# Changing a minibinder against an AsnC family regulator

The binder covers the exposed edge of a β-strand, a neighbouring helix and nearby loops on its target, an AsnC family transcriptional regulator from a Chloroflexota bacterium. The 67-residue starting design pairs one of its own strands with that edge and lays a helix alongside it.

Target sequence: MRGYVLVGTDVGAARGVTKGLERIETEHCKILSVDTVTGQYDVIVQLEAASLDELGRAITEDVATINGVVSTLTCLVVNLS

Starting binder: NSDRWRLVEDLYIEETEDAIEAYALARRGRKEIVLSAAVLNPTPEQREEVKRLGREAAAHLRRLAAQ

A model of the two together, with the target as the first chain:
């Protein structure tokens, strides 16, 4: 199960949030990439987990808890073949 | 209630001829979590997969809100 987490941060918090996301060590998921971006959201994180339930735990326990994170929108990967 | 998650949108599904989207939404104080799946020009199999993912996403957020 893969997802792209679009992360909204407090003003001026994007750098700190990016570093916090890069440091995540958790049983719930593998961090595949962390990118600071322009646009409506501030950081994009690609996660991989064994199930949607584990992915959701990673988001709620490991991502959304980072100081400066205000919102997350997770776009779940769907196979388009 | 800034001290616990609450379900704002249980399961929302929008299905049209050309697209399907499913999501669920929870909030805790200023923080917000959305779990979403969407496909443009979906096959029948992809339509069912998005609905399944939406149901699982909503079930996860319900458990989060019940803590």
């Amino acid at each position: 199960m893969r997802g792209y987490v679009l992360v909204g941060t407090d003003v001026g918090a994007a750098r700190g949030v990016t570093k916090g996301l890069e440091r995540i060590e958790t049983e719930h998921c593998k961090i595949l990439s962390v990118d600071t971006v322009t646009g409506q959201y501030d950081v994009i994180v690609q996660l991989e987990a064994a199930s949607l339930d584990e992915l959701g735990r990673a988001i709620t326990e490991d991502v959304a808890t980072i100081n400066g994170v205000v919102s997350t929108l997770t776009c779940l990967v769907v196979n388009l073949s | 209630n800034s001290d616990r998650w609450r379900l704002v949108e249980d399961l929302y599904i929008e299905e049209t001829e050309d697209a399907i989207e499913a999501y669920a939404l929870a909030r805790r104080g200023r923080k917000e979590i959305v779990l979403s799946a969407a496909v443009l020009n979906p096959t029948p199999e992809q339509r069912e997969e998005v609905k399944r993912l939406g149901r699982e996403a909503a079930a996860h957020l319900r458990r989060l809100a019940a803590q």

All structures and effects on binding here are a prediction model's informed guesses, not measurements. Each mutant is made from, and compared with, the best design so far, called the reference.

## Glu32 to Thr

Binder Glu32 lies in the pairing strand, making backbone hydrogen bonds to target Val70 and Thr72 and resting against Ser71. Should Glu32 to Thr be considered a gain-of-binding mutant?

No, the predicted effect is neutral, and the reference stays. Threonine loses the contact with target Ser71 but keeps the backbone bonds, which suggests that the lost contact matters little.

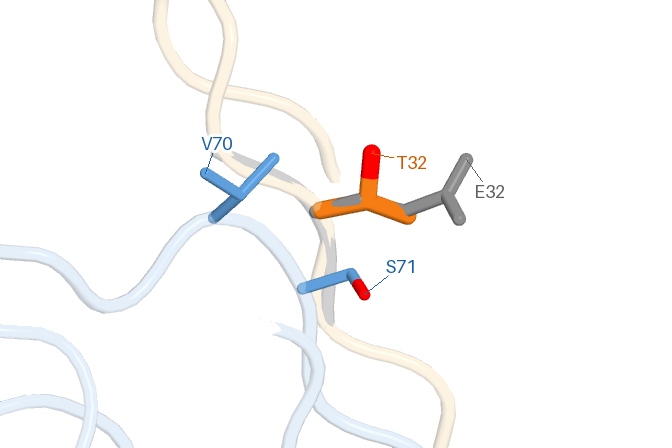
Binder Glu32 to Thr beside target Val70 and Ser71, with the old side chain gray, the new one orange and target residues blue. Each close-up shows one of several predicted models, with close polar atoms joined by dashes; some don't hold up in repeat predictions, and the text doesn't count them.

## Glu32 to Gln

Glutamine keeps the shape of the binder side chain beside target Ser71 but removes its charge. Does Glu32 to Gln favour binding or disfavour it?

Neither, the prediction suggests, so the change is not kept. Glutamine makes the same contacts as glutamate, and the negative charge appears dispensable.

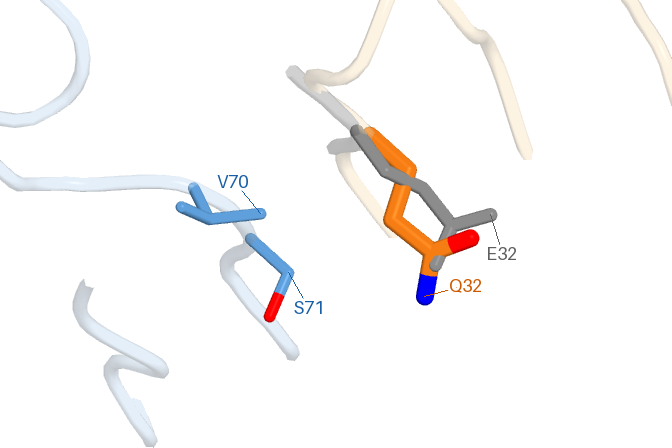
Binder Glu32 to Gln beside target Val70 and Ser71.

## Glu32 to Arg

Arginine puts a longer, positive side chain next to target Ser71. Is the Glu32 to Arg mutant worth synthesizing if your goal is tighter binding?

Probably not; predicted binding looks unchanged, and Glu32 stays. The local contacts persist, while binder Lys31 gains packing against target Ala64, and binder His60 against target Asp53. Tolerance of a reversed charge suggests that this position works mainly through its backbone.

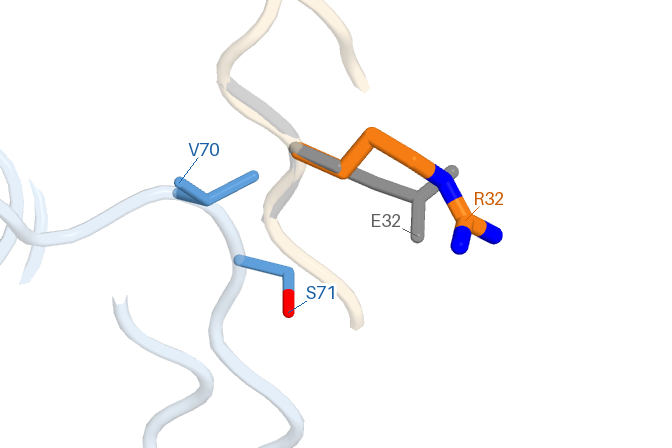
Binder Glu32 to Arg beside target Val70 and Ser71.

## Leu53 to Ala

Leu53, on the binder helix, nestles against target Met1 and Leu76. Would the binder bind better or worse after Leu53 to Ala?

Worse, according to the prediction, so leucine stays. The mutant cannot be placed reliably on the target, leaving its contacts unknown. Alanine's methyl group is probably too short to reach the hydrophobic patch that leucine covers.

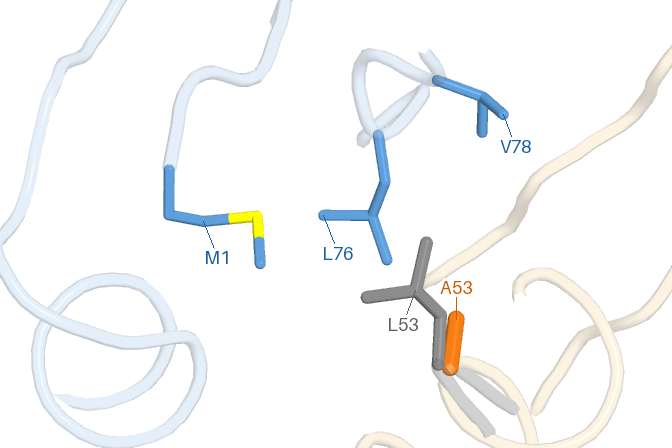
Binder Leu53 to Ala, laid onto the reference's pose, with target Met1, Leu76 and Val78.

## Val34 to Gln and Leu35 to Ile

In the binder strand, Val34 makes backbone hydrogen bonds to target Thr72 and Thr74 and touches Leu73, while binder Leu35 leans on target Thr74. Is Val34 to Gln with Leu35 to Ile something you would regret ordering?

No, predicted binding improves, and this mutant becomes the reference. Gln34 preserves valine's contacts, and Ile35 reaches target Leu76 as well as Thr74. Isoleucine branches close to the backbone, a shape that suits strands and may fit this surface better. Because the changes come together, neither can take the credit alone.

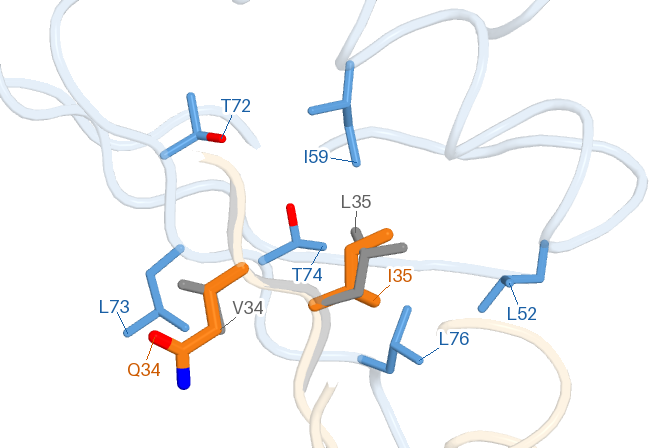
Binder Val34 to Gln and Leu35 to Ile with target Leu52, Ile59, Thr72, Leu73, Thr74 and Leu76.

## Leu53 to Phe and Ala57 to Asn

Binder Leu53 touches target Met1 and Leu76, and binder Ala57, a helical turn away, only grazes target Leu52. Should Leu53 to Phe with Ala57 to Asn be considered a gain-of-binding mutant?

No, it is predicted to lose a great deal of binding and is dropped. No dependable arrangement of the complex emerges. The larger side chains may crowd the helix away from the target, or polar asparagine may sit poorly by a leucine, but their effects cannot be separated.

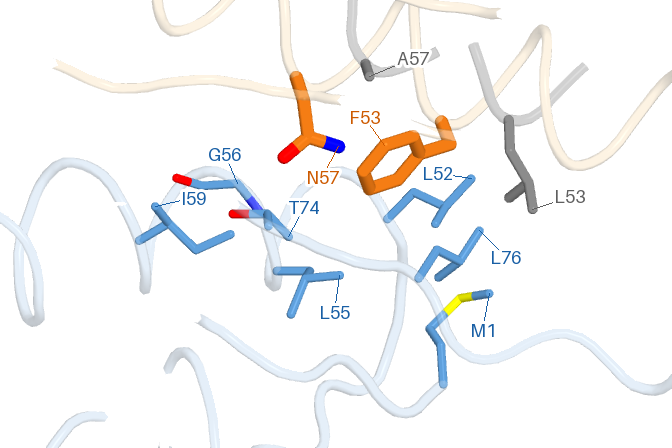
Binder Leu53 to Phe and Ala57 to Asn among target residues including Met1, Leu52, Gly56 and Leu76.

## Gln46 to Ile and Leu53 to Val

Gln46, early in the binder helix, hydrogen-bonds to the backbone of target Asn79 and touches Leu80. Binder Leu53 covers target Met1 and Leu76. Does Gln46 to Ile with Leu53 to Val favour binding or disfavour it?

It disfavours it in the model, and the reference stands. Ile46 still touches target Leu80, but its side chain cannot form the hydrogen bond. Val53 keeps target Leu76 and trades Met1 for Leu52. Binder Ile35, Ser36 and Ala37 all lose their hold on target Leu76, so the pair of changes may loosen that end of the strand.

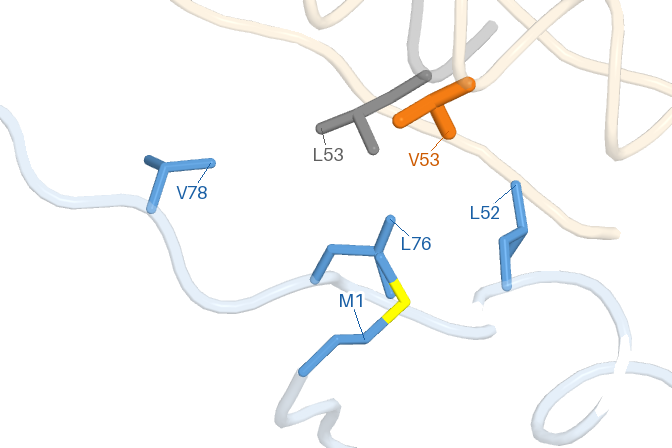
Binder Leu53 to Val with target Met1, Leu52, Leu76 and Val78.

## Val50 to Ser

Val50, on the binder helix, sits against target Val78. Is the Val50 to Ser mutant worth synthesizing for tighter binding?

No, it is expected to bind worse, so valine stays. Serine finds no lasting contact with the target, and binder Ala37 loses touch with target Leu76. A small polar group is probably a poor partner for this greasy patch.

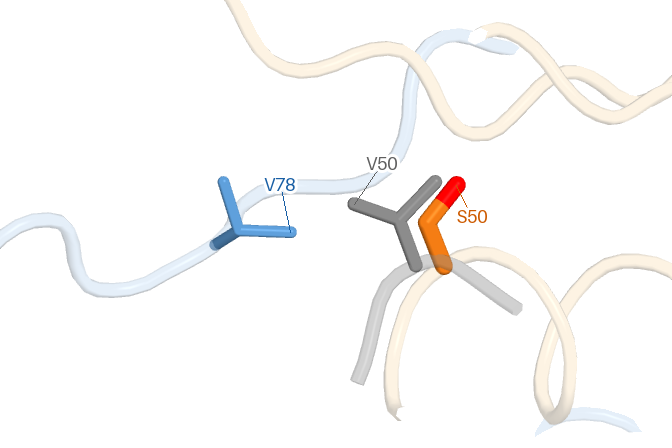
Binder Val50 to Ser beside target Val78.

## Glu56 to Tyr

Glu56, further along the binder helix, lies against target Leu52. Would the binder bind better or worse after Glu56 to Tyr?

Worse, by the model's estimate, and the change is discarded. Tyrosine still meets target Leu52, as binder Leu53 now does too, while binder Gln46 loses its packing on target Leu80. The ring may shift the helix, though these contacts give no clear explanation.

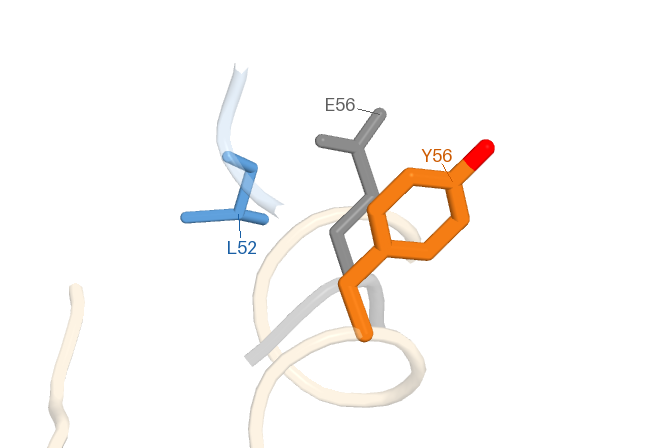
Binder Glu56 to Tyr beside target Leu52.

## Ile33 to Val

In the reference, Ile33 points from the binder strand toward Thr60 and Ala64 on the target helix. Is Ile33 to Val a change you would regret ordering?

No, it improves predicted binding and gives the new reference. Val33 touches target Ile59 and Thr60. Binder Trp5 and Lys31 now pack against target Ala64, and Lys31 adds a hydrogen bond to the backbone of target Val69. Trimming a carbon may let these neighbours settle closer while preserving a branched, strand-friendly side chain.

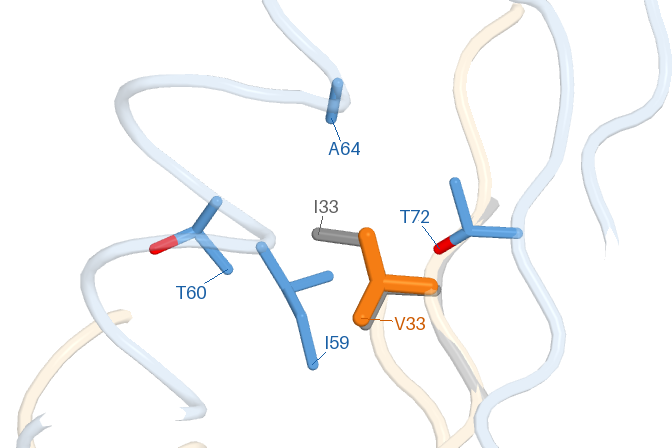
Binder Ile33 to Val with target Ile59, Thr60, Ala64 and Thr72.

## Lys31 to Arg

Lys31, at the start of the binder strand, rests on target Ala64 and hydrogen-bonds to the backbones of Ala64 and Val69. Should Lys31 to Arg be considered a gain-of-binding mutant?

No, it loses binding in the prediction, so lysine remains. Arginine keeps the bond to target Ala64, loses the one to Val69 and moves its packing to Thr65. Its broad, flat tip probably fits these backbone oxygens less well than lysine's compact amino group.

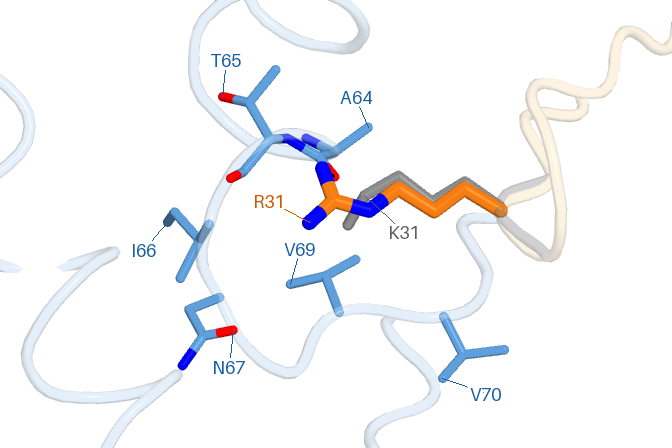
Binder Lys31 to Arg with target Ala64, Thr65, Ile66, Asn67, Val69 and Val70.

## Arg30 to Trp

Arg30, in the binder loop leading into the strand, forms a salt bridge with target Asp10. Does Arg30 to Trp favour binding or disfavour it?

It strongly disfavours predicted binding and is not kept. The mutant's position on the target becomes uncertain. Tryptophan cannot form a salt bridge, a plausible cause, although its bulk may also interfere.

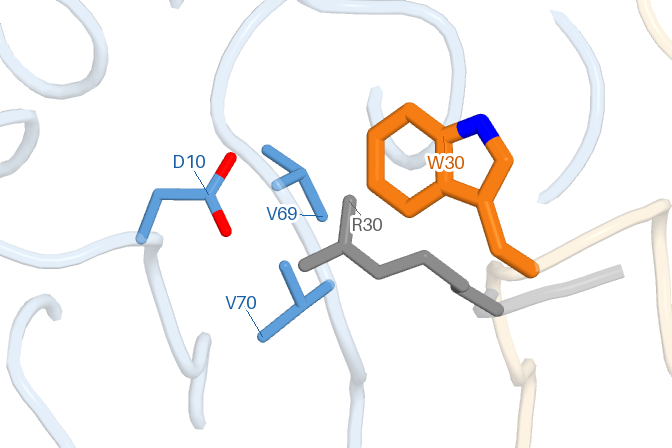
Binder Arg30 to Trp with target Asp10, Val69 and Val70.

## Glu56 to Gln

Glutamine matches the length of binder Glu56, which touches target Leu52, but has no charge. Is the Glu56 to Gln mutant worth making if you want tighter binding?

No, it is predicted to bind worse, and the reference holds. The contact with target Leu52 survives, so the contacts do not explain the loss. Charge may matter here even without a salt bridge to the target.

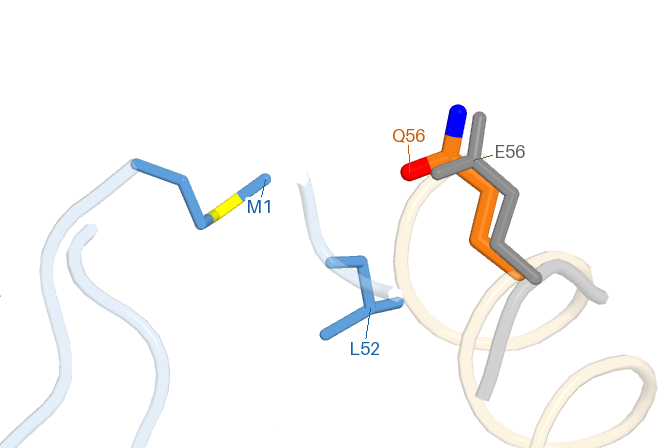
Binder Glu56 to Gln with target Met1 and Leu52.

## Glu32 to Asp

Binder Glu32 still pairs with target Val70 and Thr72 and touches Ser71. Would the binder bind better or worse after shortening Glu32 to Asp?

Neither, modelled binding is similar, and glutamate stays. Aspartate retains all these contacts, again suggesting that the backbone does the work.

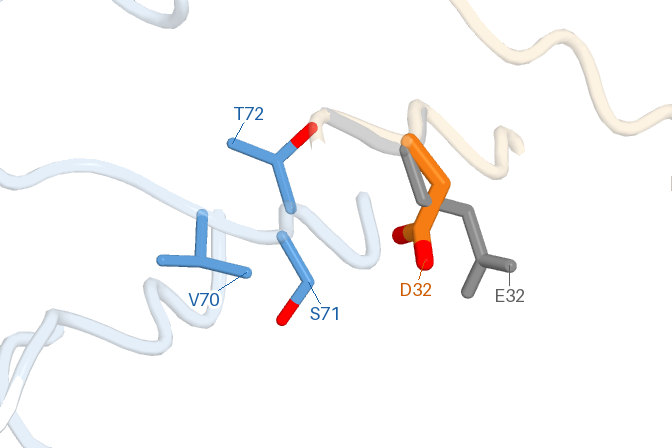
Binder Glu32 to Asp with target Val70, Ser71 and Thr72.

## Glu56 to Asp

Aspartate keeps the charge of binder Glu56, beside target Leu52, on a shorter side chain. Is Glu56 to Asp something you would regret ordering?

Probably; predicted binding gets worse, and the change is dropped. Aspartate also touches target Leu52. Together with the tyrosine and glutamine mutants, this hints that both glutamate's reach and its charge matter, or that its good fit to a helix contributes.

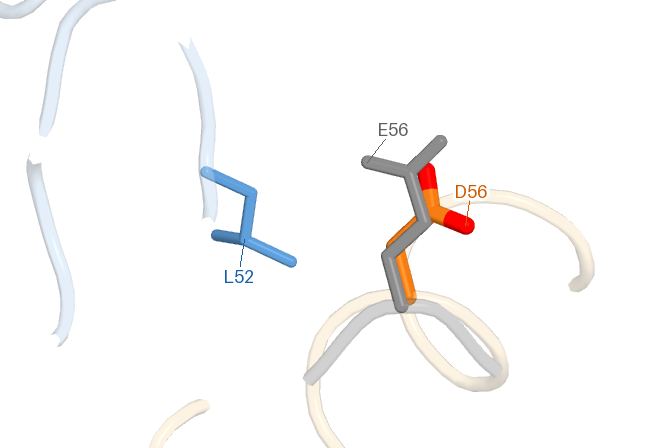
Binder Glu56 to Asp beside target Leu52.

## His60 to Phe

His60, on the binder helix, lies over target Asp53, Gly56 and Arg57, hydrogen-bonding to Asp53 and the backbone of Gly56. Should His60 to Phe be considered a gain-of-binding mutant?

Yes, the predicted gain is large, and it becomes the reference. Phenylalanine gives up those hydrogen bonds but covers the same residues. Elsewhere, binder Trp5 gains contact with target Thr60, and binder Gln46 regains its bond to the backbone of target Asn79. Glycine leaves a shallow hollow on the target helix, which a larger nonpolar ring may fill better, and burying that ring should cost less than stripping water from histidine.

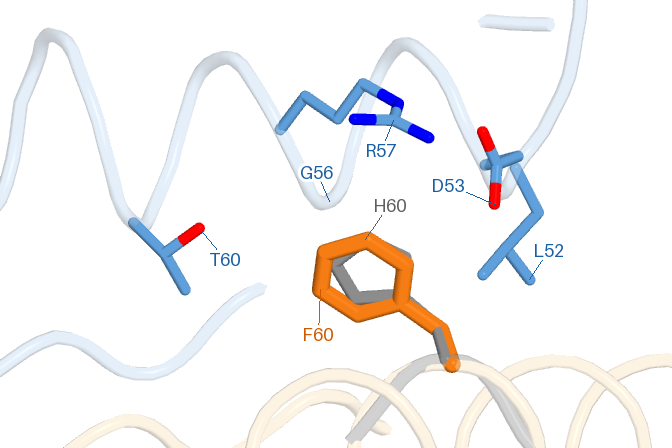
Binder His60 to Phe with target Leu52, Asp53, Gly56, Arg57 and Thr60.

## The changes carried forward

The best design combines Ile33 to Val, Val34 to Gln, Leu35 to Ile and His60 to Phe. It is predicted to bind far better than the start, with a confidently modelled interface.

Final binder: NSDRWRLVEDLYIEETEDAIEAYALARRGRKEVQISAAVLNPTPEQREEVKRLGREAAAFLRRLAAQ

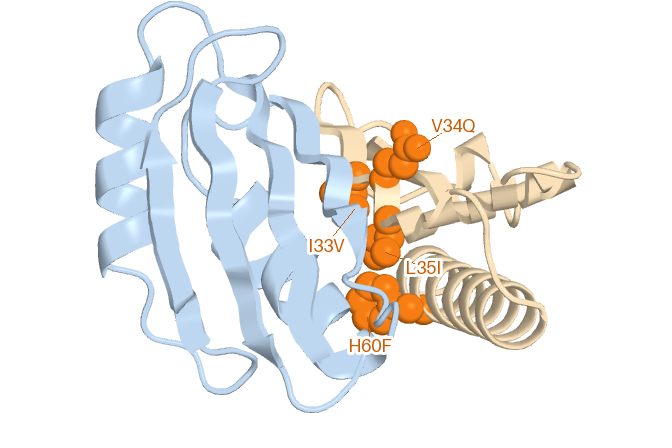
The whole final complex, with the target pale blue, the binder pale orange and side chains that differ from the start as orange spheres.

## What this target wants from a binder

The predictions favour a binder strand whose residues 32, 34 and 36 pair through their backbones with the target edge from Val70 to Leu76. Binder position 32 accepts every side chain tried. Position 33 does better with valine than isoleucine, and Gln34 with Ile35 is favoured as a pair. At the start of the strand, the predictions favour Arg30, facing target Asp10, over tryptophan, and Lys31, bonded to the target backbone, over arginine.

On the binder helix, they favour medium-sized hydrophobic side chains, Val50 and Leu53, against target Val78 and Leu76. They also prefer glutamate at 56 to tyrosine, glutamine or aspartate, and strongly prefer phenylalanine to histidine at 60, over target Gly56. They argue against serine at 50 and alanine at 53, and against combining Phe53 with Asn57 or Ile46 with Val53.